# Nanobody variants against a plasmid stabilization protein

The target is a plasmid stabilization protein, or possibly one domain of it. Its binding site combines an exposed strand edge with neighbouring helices and a short loop.

Target sequence: MDKFQIVLSPNVSKDLDSFSDSVYEKIVLALQTLKDNPFPRGKLIKKIQGTKTNYYRLRVDKYRVFYMLEGTRAVILRILGKKDIERFIRNLN

Starting nanobody (VHH): EVQLVESGGGLVQPGGSLTLSCAASGSISSLQNMAWYRQAPGKKRELVAGITKGGLINYMDSVKGRFTISRDNAKNSVYLQMNSLRAEDTAVYYCAANLNYRSSRFGNMDYWGQGTLVTVSS

Folding the sequences together gives this model.
């Protein structure tokens, strides 16, 4: 049984639509790993520092999946390439 | 073709709960996404919740935290657990499905059920 549901925020469908088929499939496969364990582990998953709300990011090649946990739900907030990450993190505060 | 049959609608008091079920049959091997829509009298049909074959989920804002969608691929069924029901949730709820492989997964539904009425009233 999966311990967590993967819930997409409204903006994430737009993020996913912007990717090639191969990147899309890699990201969707990586999201499946959050069903069992969405917590920080090595370089794959890190907690974002310096925010009031606990945000996490999952690494998928050059992309980052940002999410938060709400009970047993991993709520996917954005999926961004490296160039967009700094602006996104700055706005979390 | 694909047939979708909803069940579980009914009359419930505010704050109550219902579970909707939808079973898919027919040529179902290529179904990708399943969803619940609702339509209240005089309003446009709106997506309530959707779930991909791989279990990725979307909710409309007003039901987030109160409704839970789930899917059993082995039974080709989708469920909607509705908790903390409000009068505004009164509508005909429709099961829908499509073949869209990519991320615009809930647009352009190919198949629709006939609907099940949910009434939230004192």
């Amino acid at each position: 049984m999966d311990k967590f549901q993967i819930v997409l925020s409204p903006n994430v469908s737009k993020d996913l639509d912007s990717f090639s088929d191969s990147v899309y499939e890699k990201i969707v496969l990586a999201l499946q790993t959050l069903k069992d364990n969405p917590f920080p582990r090595g370089k794959l998953i890190k907690k974002i520092q310096g925010t009031k709300t606990n945000y996490y990011r999952l690494r998928v090649d050059k992309y980052r999946v940002f999410y938060m946990l709400e009970g047993t739900r991993a709520v996917i907030l954005r999926i961004l390439g490296k160039k967009d990450i700094e602006r996104f993190i700055r706005n979390l505060n | 073709e694909v047939q979708l049959v909803e069940s579980g609608g009914g009359l419930v008091q505010p704050g109550g709960s219902l579970t909707l079920s939808c079973a898919a049959s027919g040529s179902i091997s290529s179904l990708q996404n399943m969803a619940w829509y609702r339509q209240a009298p005089g309003k446009k049909r709106e997506l309530v919740a959707g779930i991909t074959k791989g279990g990725l989920i979307n909710y409309m804002d007003s039901v987030k935290g109160r409704f839970t969608i789930s899917r059993d691929n082995a039974k080709n069924s989708v469920y909607l657990q509705m908790n903390s029901l409000r009068a505004e949730d009164t509508a005909v709820y429709y099961c829908a499905a499509n073949l869209n492989y990519r991320s615009s997964r809930f647009g352009n539904m190919d198949y629709w059920g006939q609907g099940t009425l949910v009434t939230v009233s004192s």

Structures and binding outcomes alike are computed, not measured. Nanobody numbering is sequential rather than an antibody scheme.

Initially, the binder's CDR2 loop pairs with the target strand at Ile6 and Leu8, while CDR3 reaches the region from target Leu16 to Tyr24. Each variant is made from, and compared with, the working design, meaning the best so far.

## p.Leu56Ile

Leu56 in CDR2 rests against target Ile6, Leu8, Val28 and Leu31. With isoleucine, predicted binding is lower, so leucine stays. Ile56 reaches only the two strand residues, and backbone hydrogen bonds to target Gln5 and Gln32 disappear elsewhere. Branching nearer the backbone probably fits this hydrophobic patch less well.

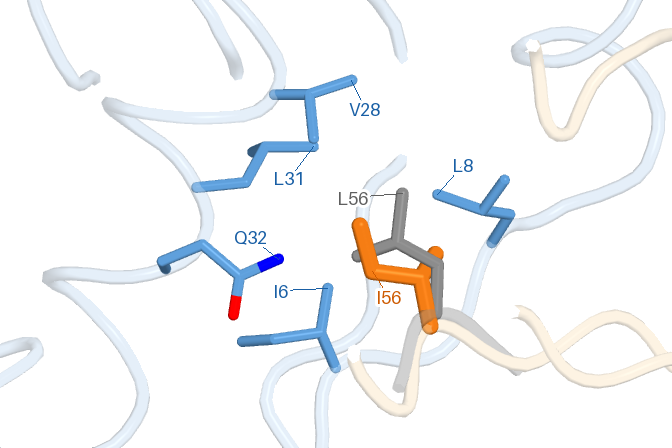
p.Leu56Ile near target Ile6, Leu8, Val28 and Leu31, with the old side chain gray, the new one orange and target residues blue. Here and below, any dashes link polar atoms that lie close in one sampled model; the text goes by what most predictions agree on, which may be fewer bonds.

## p.Asn98Asp

Asn98 in CDR3 has no persistent target contact. With aspartate, the binder is predicted to be tighter, and this becomes the working design. Asp98 makes no lasting contact either, but binder Ser104 trades its hydrogen bond to target Asp17 for a backbone bond to Ser13, which binder Arg105 now also touches. The benefit may be indirect, through loop shape.

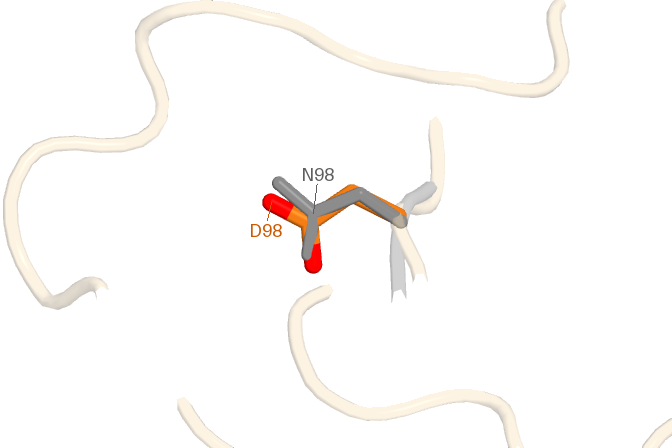
p.Asn98Asp, with no target residue near enough to draw.

## p.Arg102Leu

Arg102 in CDR3 hydrogen-bonds to the target backbone at Leu16 and Phe19, forms a salt bridge with Asp21 and lies against Tyr24. With leucine, the modelled interface is far less stable, and the change is dropped. No reliable binding pose emerges, plausibly because leucine supplies none of those polar interactions.

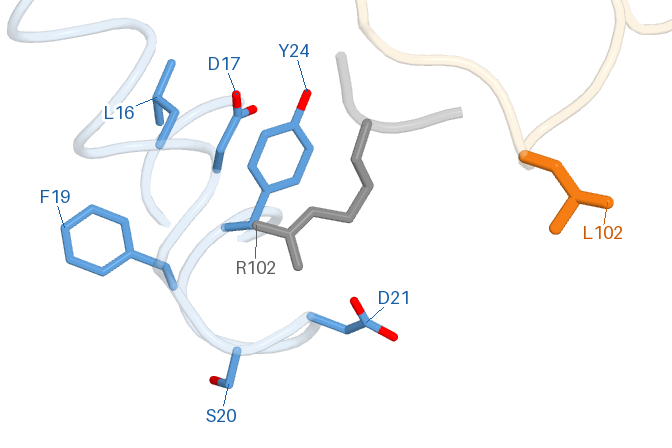
p.Arg102Leu laid onto the earlier pose, near target Leu16, Phe19, Asp21 and Tyr24.

## p.Arg102Ile and p.Ser104Ile

Isoleucines replace binder Arg102, with its network around target Asp21, and binder Ser104, whose backbone bonds to target Ser13. Computed binding comes out much weaker, and neither change is kept. The nanobody cannot be placed confidently. Losing arginine could suffice to explain this, leaving the effect of Ile104 unknown.

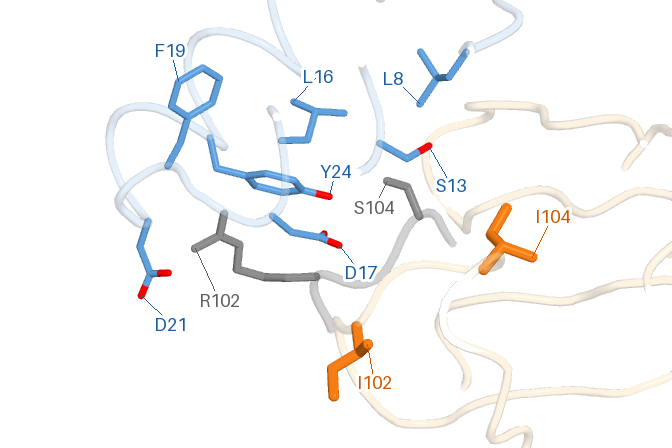
p.Arg102Ile and p.Ser104Ile laid onto the earlier pose, near target Ser13, Asp21 and Tyr24.

## p.Tyr101Arg and p.Ser104Glu

In CDR3, Tyr101 grazes target Tyr24, and Ser104 bonds through its backbone to target Ser13. For this pair, predicted binding is higher, and both changes are carried forward.

Arg101 remains peripheral, whereas Glu104 lies against target Leu8, Leu16 and Tyr24 and hydrogen-bonds to that tyrosine. Binder Thr68 also gains a bond to target Arg73. Glutamate's longer reach is a likely contributor, though neither change is tested alone.

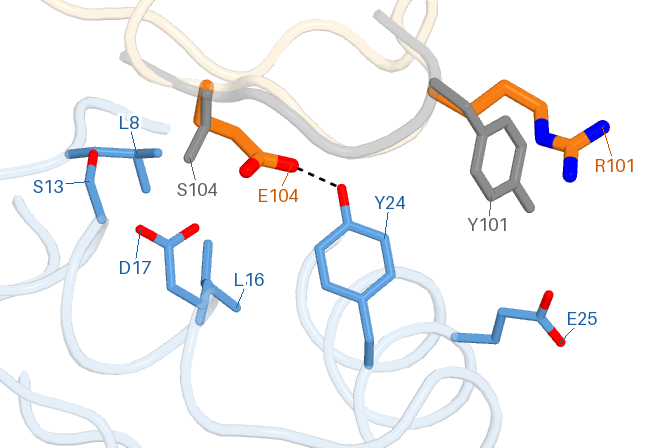
p.Tyr101Arg and p.Ser104Glu beside target Leu8, Ser13, Leu16 and Tyr24.

## p.Ser103Pro

Ser103 in CDR3 holds no steady contact with the target. With proline, the binder is expected to be looser, so serine stays. Pro103 brushes target Tyr24, while binder Glu104 loses target Leu8 and Tyr24 and gains a backbone bond to Ser13. Proline's rigid ring may redirect its neighbour.

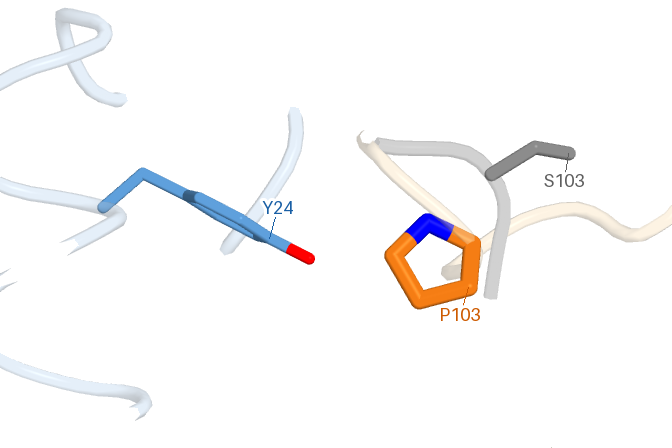
p.Ser103Pro beside target Tyr24.

## p.Ile57Tyr and p.Arg101Val

Ile57 in CDR2 touches target Gln5 and Val7 and pairs backbone to backbone with Ile6 and Leu8. Binder Arg101 skims target Tyr24. After both changes, the predicted interface is less stable, and the pair is discarded.

Tyr57 retains the pairing and adds contact with target Ile6, and Val101 stays marginal. However, the backbones of framework Phe67 and Ile69 lose their bonds to target Arg73 and Gln5. The bulky ring may displace the framework, but its effect is not isolated.

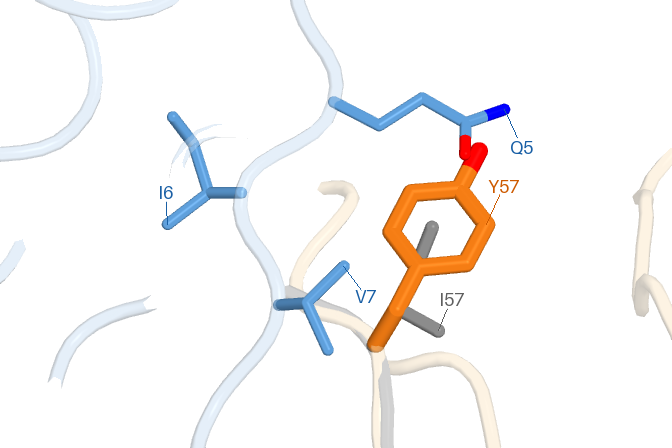
p.Ile57Tyr against target Gln5, Ile6 and Val7.

## p.Tyr59Ile and p.Arg102Lys

Tyr59 in CDR2 leans on target Val7 and Arg73, while binder Arg102 holds the region around target Asp21. With isoleucine and lysine, modelled binding comes out far weaker, and neither is kept. There is no dependable pose to interpret, though disturbing both loops together may be responsible.

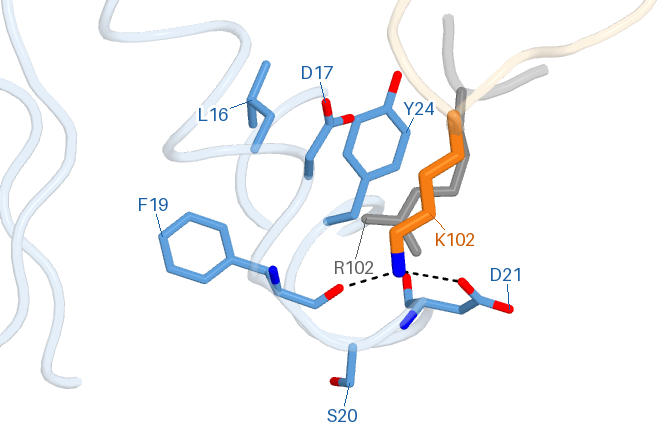
p.Arg102Lys near target Leu16, Phe19, Asp21 and Tyr24.

## p.Arg102Leu alongside Arg101 and Glu104

Leucine again replaces binder Arg102, which still contacts target Leu16, Phe19, Asp21 and Tyr24. Predicted binding is much lower, so arginine stays. Again no reliable pose results, suggesting that the contacts of binder Glu104 cannot compensate.

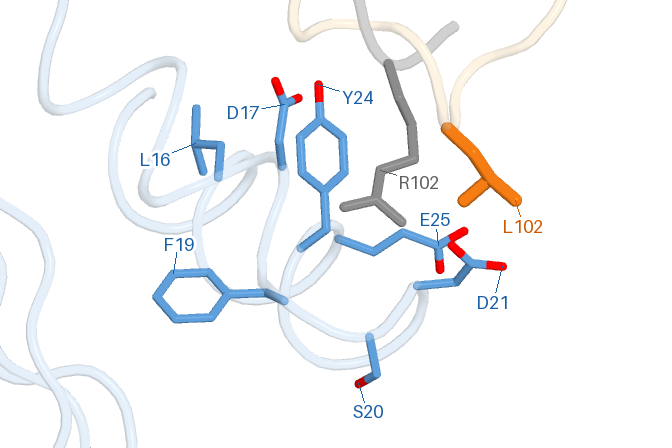
p.Arg102Leu near target Leu16, Phe19, Asp21 and Tyr24.

## p.Arg105Gln

Arg105 in CDR3 touches target Ser13 and forms a salt bridge with Asp17. With glutamine, the binder is predicted to be far looser, and the change is dropped. Gln105 keeps the Ser13 contact and hydrogen-bonds to Asp17, so the missing positive charge is the likely cost.

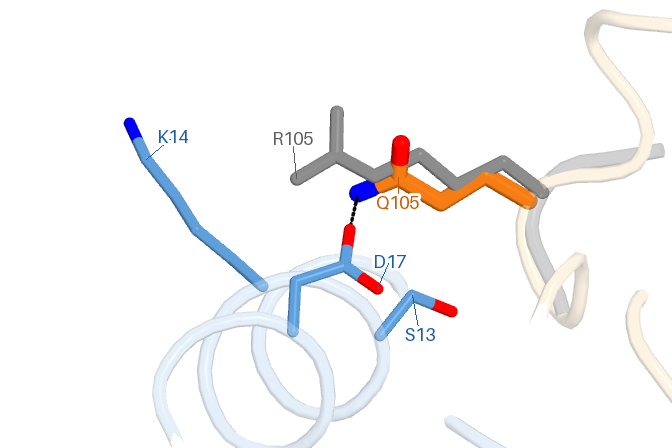
p.Arg105Gln beside target Ser13, Lys14 and Asp17.

## p.Ile57Leu and p.Tyr59Thr

Binder Ile57 follows the target strand, and binder Tyr59 covers target Val7 and Arg73. With leucine and threonine, the computed interface is much less stable, and neither is retained.

Leu57 preserves the strand pairing and adds contact with target Ile6, but Thr59 makes no lasting contact. Framework Phe67, Thr68 and Ile69 lose their hydrogen bonds to the target. Binder Lys64 gains a salt bridge with target Glu70 but also meets the like-charged Arg73. Removing the aromatic ring may help unsettle this flank.

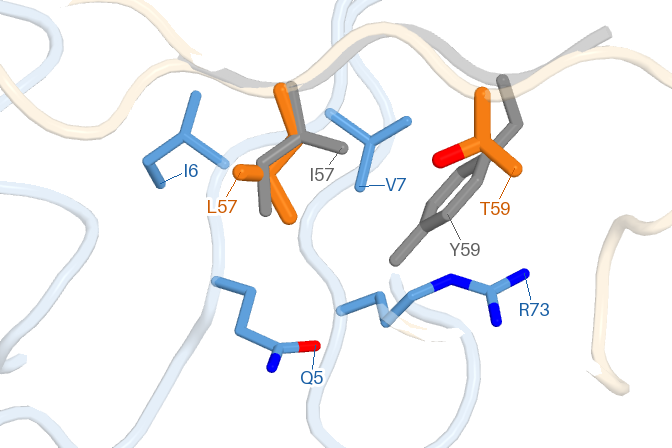
p.Ile57Leu and p.Tyr59Thr with target Gln5, Ile6, Val7 and Arg73.

## p.Ile57Leu and p.Arg101Met

Leucine replaces the strand-paired binder Ile57, and methionine replaces binder Arg101, which grazes target Tyr24. Predicted binding comes out weaker, and the working design stands. Leu57 keeps the pairing and Met101 remains peripheral, but the same framework bonds vanish. Their loss with either leucine or tyrosine at 57, in the case of Phe67 and Ile69, suggests that isoleucine helps seat the framework.

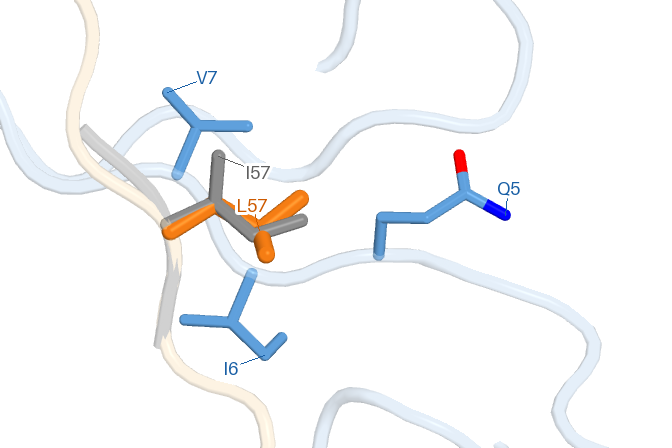
p.Ile57Leu against target Gln5, Ile6 and Val7.

## p.Arg102Thr

Binder Arg102 links the target backbone, Asp21 and Tyr24. For threonine, computed binding is far lower, and the change is rejected. No trustworthy pose appears. Although polar, threonine is short and uncharged, and probably cannot span these partners.

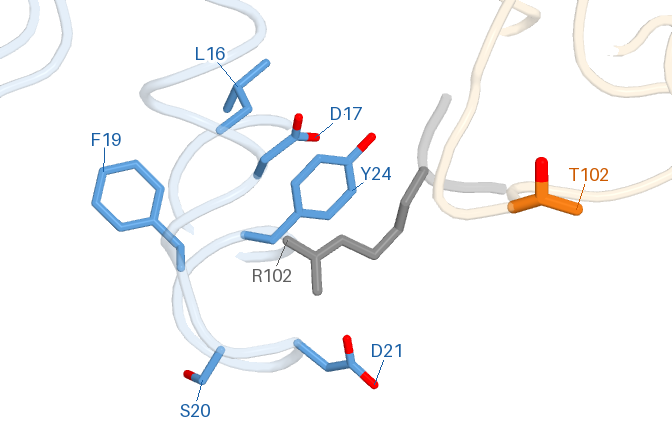
p.Arg102Thr laid onto the earlier pose, near target Leu16, Phe19, Asp21 and Tyr24.

## p.Arg101Met and p.Arg102Val

Hydrophobic residues replace binder Arg101, which skims target Tyr24, and binder Arg102, the partner of target Asp21. The binder is expected to be much looser, so both arginines stay. Its placement becomes uncertain, most likely because the polar network at 102 is gone.

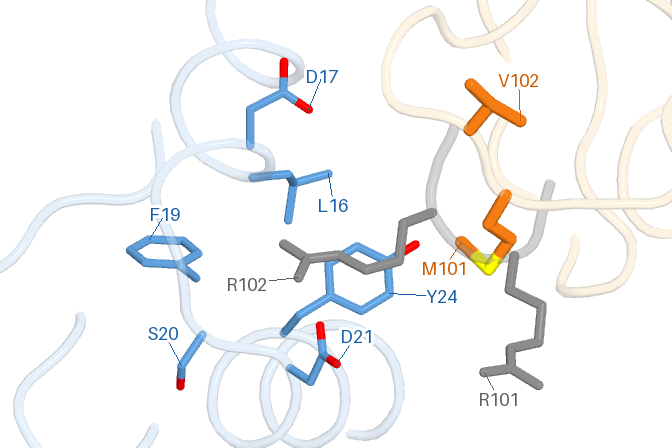
p.Arg101Met and p.Arg102Val laid onto the earlier pose, near target Phe19, Asp21 and Tyr24.

## p.Arg102Lys

Lysine alone replaces binder Arg102, which contacts target Leu16, Phe19, Asp21 and Tyr24. The modelled interface is far less stable, and arginine is retained.

Lys102 keeps the salt bridge and the Phe19 backbone bond but loses Leu16 and Tyr24. Binder Glu104 also releases target Leu8 and Tyr24, although binder Asn58 gains a bond to target Ser13. Charge alone seems insufficient: arginine's flat guanidinium group can donate hydrogen bonds in several directions while resting against a ring.

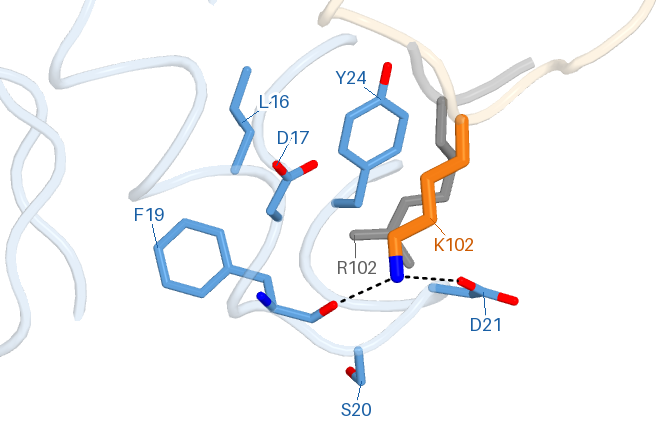
p.Arg102Lys among target Leu16, Phe19, Asp21 and Tyr24.

## p.Gly54Met and p.Asn58Lys

In CDR2, Gly54 bonds through its backbone to target Lys35, and Asn58 lightly touches target Leu8 and Ser13. With methionine and lysine, predicted binding comes out stronger, and both join the working design.

Met54 rests on target Val28 and Gln32, with backbone bonds to Gln32 and Lys35. Binder Lys58 lies against target Leu8 and hydrogen-bonds to Ser13, while framework Lys64 gains a salt bridge with target Glu70. Both longer side chains plausibly cover unused surface, but their contributions cannot be separated.

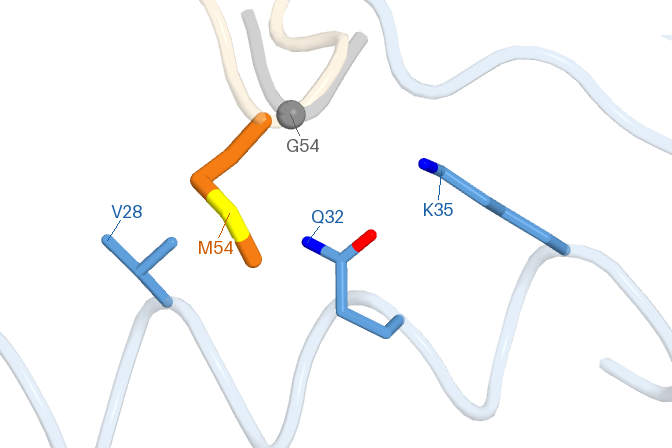
p.Gly54Met beside target Val28, Gln32 and Lys35.

## p.Met54Gly and p.Arg105Gly

Binder Met54 covers target Val28 and Gln32, and binder Arg105 engages target Ser13 and Asp17. With two glycines, predicted binding is lower, and neither is kept. Gly54 retains only its backbone bonds, Gly105 merely brushes Ser13, and binder Lys58 loses its hold on target Leu8 and Ser13. Lost packing and the missing salt bridge may both matter.

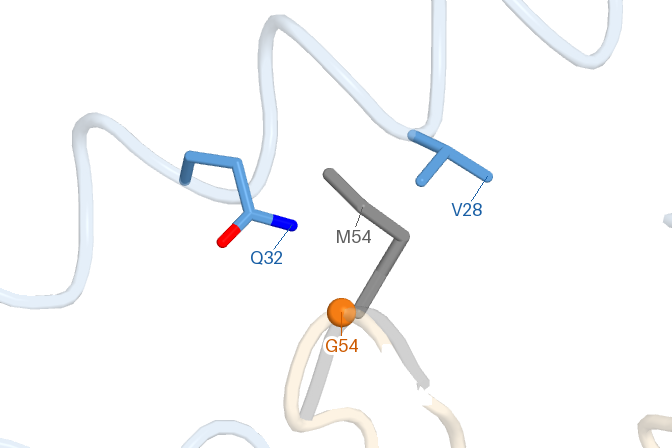
p.Met54Gly beside target Val28 and Gln32.

## p.Leu56Ile and p.Tyr59Arg

Binder Leu56 now touches target Ile6 and Leu8, and binder Tyr59 meets target Val7 and Arg73. With both replaced, the binder is predicted to be far looser, and the pair is dropped. No reliable pose is found. Ile56 is unfavourable alone in the starting design, and Arg59 might additionally repel target Arg73.

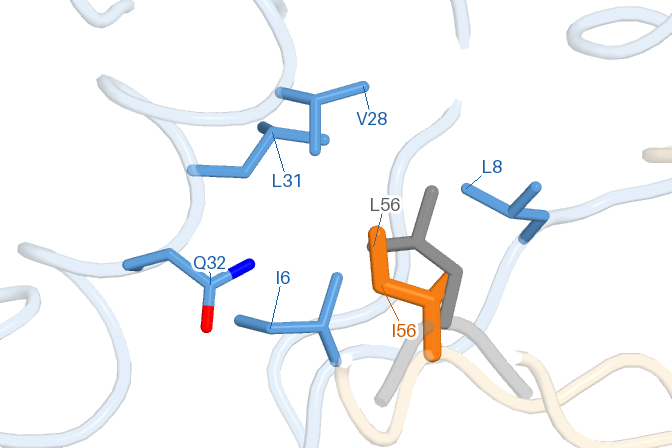
p.Leu56Ile near target Ile6, Leu8, Val28 and Leu31.

## p.Glu104Arg

Binder Glu104 contacts target Leu8, Leu16 and Tyr24 and hydrogen-bonds to the tyrosine, but sits near the like-charged Asp17. With arginine, the computed interface is less stable, so glutamate stays.

Arg104 keeps the packing and forms a salt bridge with Asp17, but loses the Tyr24 hydrogen bond. Binder Lys58 lets go of target Leu8 and Ser13, and binder Lys64 of target Glu70. These losses apparently outweigh the better charge match.

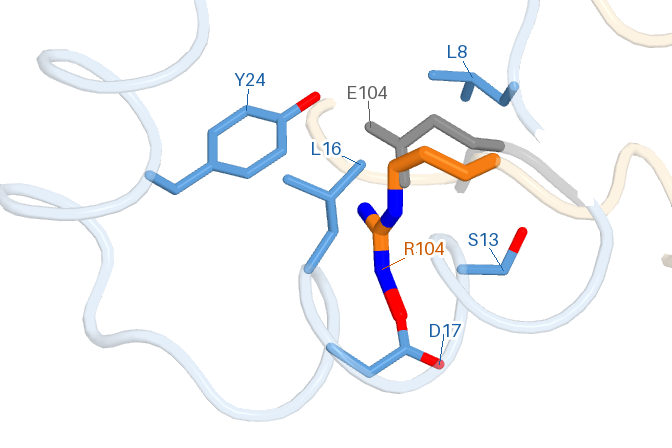
p.Glu104Arg among target Leu8, Leu16, Asp17 and Tyr24.

## The resulting design

The best design overall carries p.Gly54Met, p.Asn58Lys, p.Asn98Asp, p.Tyr101Arg and p.Ser104Glu. It is predicted to bind far better than the start, with a confidently modelled interface.

Final sequence: EVQLVESGGGLVQPGGSLTLSCAASGSISSLQNMAWYRQAPGKKRELVAGITKMGLIKYMDSVKGRFTISRDNAKNSVYLQMNSLRAEDTAVYYCAADLNRRSERFGNMDYWGQGTLVTVSS

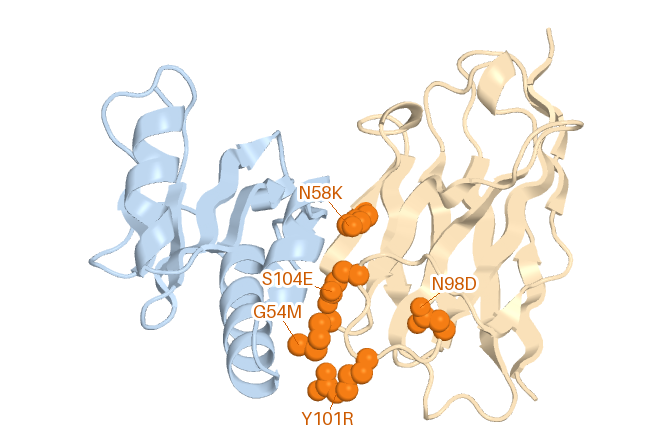
The final complex, with the target pale blue, the binder pale orange and side chains that differ from the start as orange spheres.

## What the predictions favour

In CDR3, the predictions favour arginine at 102 to engage the target backbone, Asp21 and Tyr24, and arginine at 105 opposite target Asp17. They also favour aspartate at 98, apparently indirectly, and glutamate at 104, introduced together with the peripheral Arg101.

In CDR2, they favour Leu56 on the hydrophobic patch, Ile57 along the target strand and aromatic Tyr59 over target Val7 and Arg73. The long side chains of binder Met54 and Lys58, as a pair, extend contact with the target helices.

They argue against replacing Arg102, even with lysine, neutralizing position 105, placing proline at 103 or reversing the charge at 104. Even swaps between leucine and isoleucine deserve caution here, since a variant can preserve the strand pairing yet lose the neighbouring framework hydrogen bonds.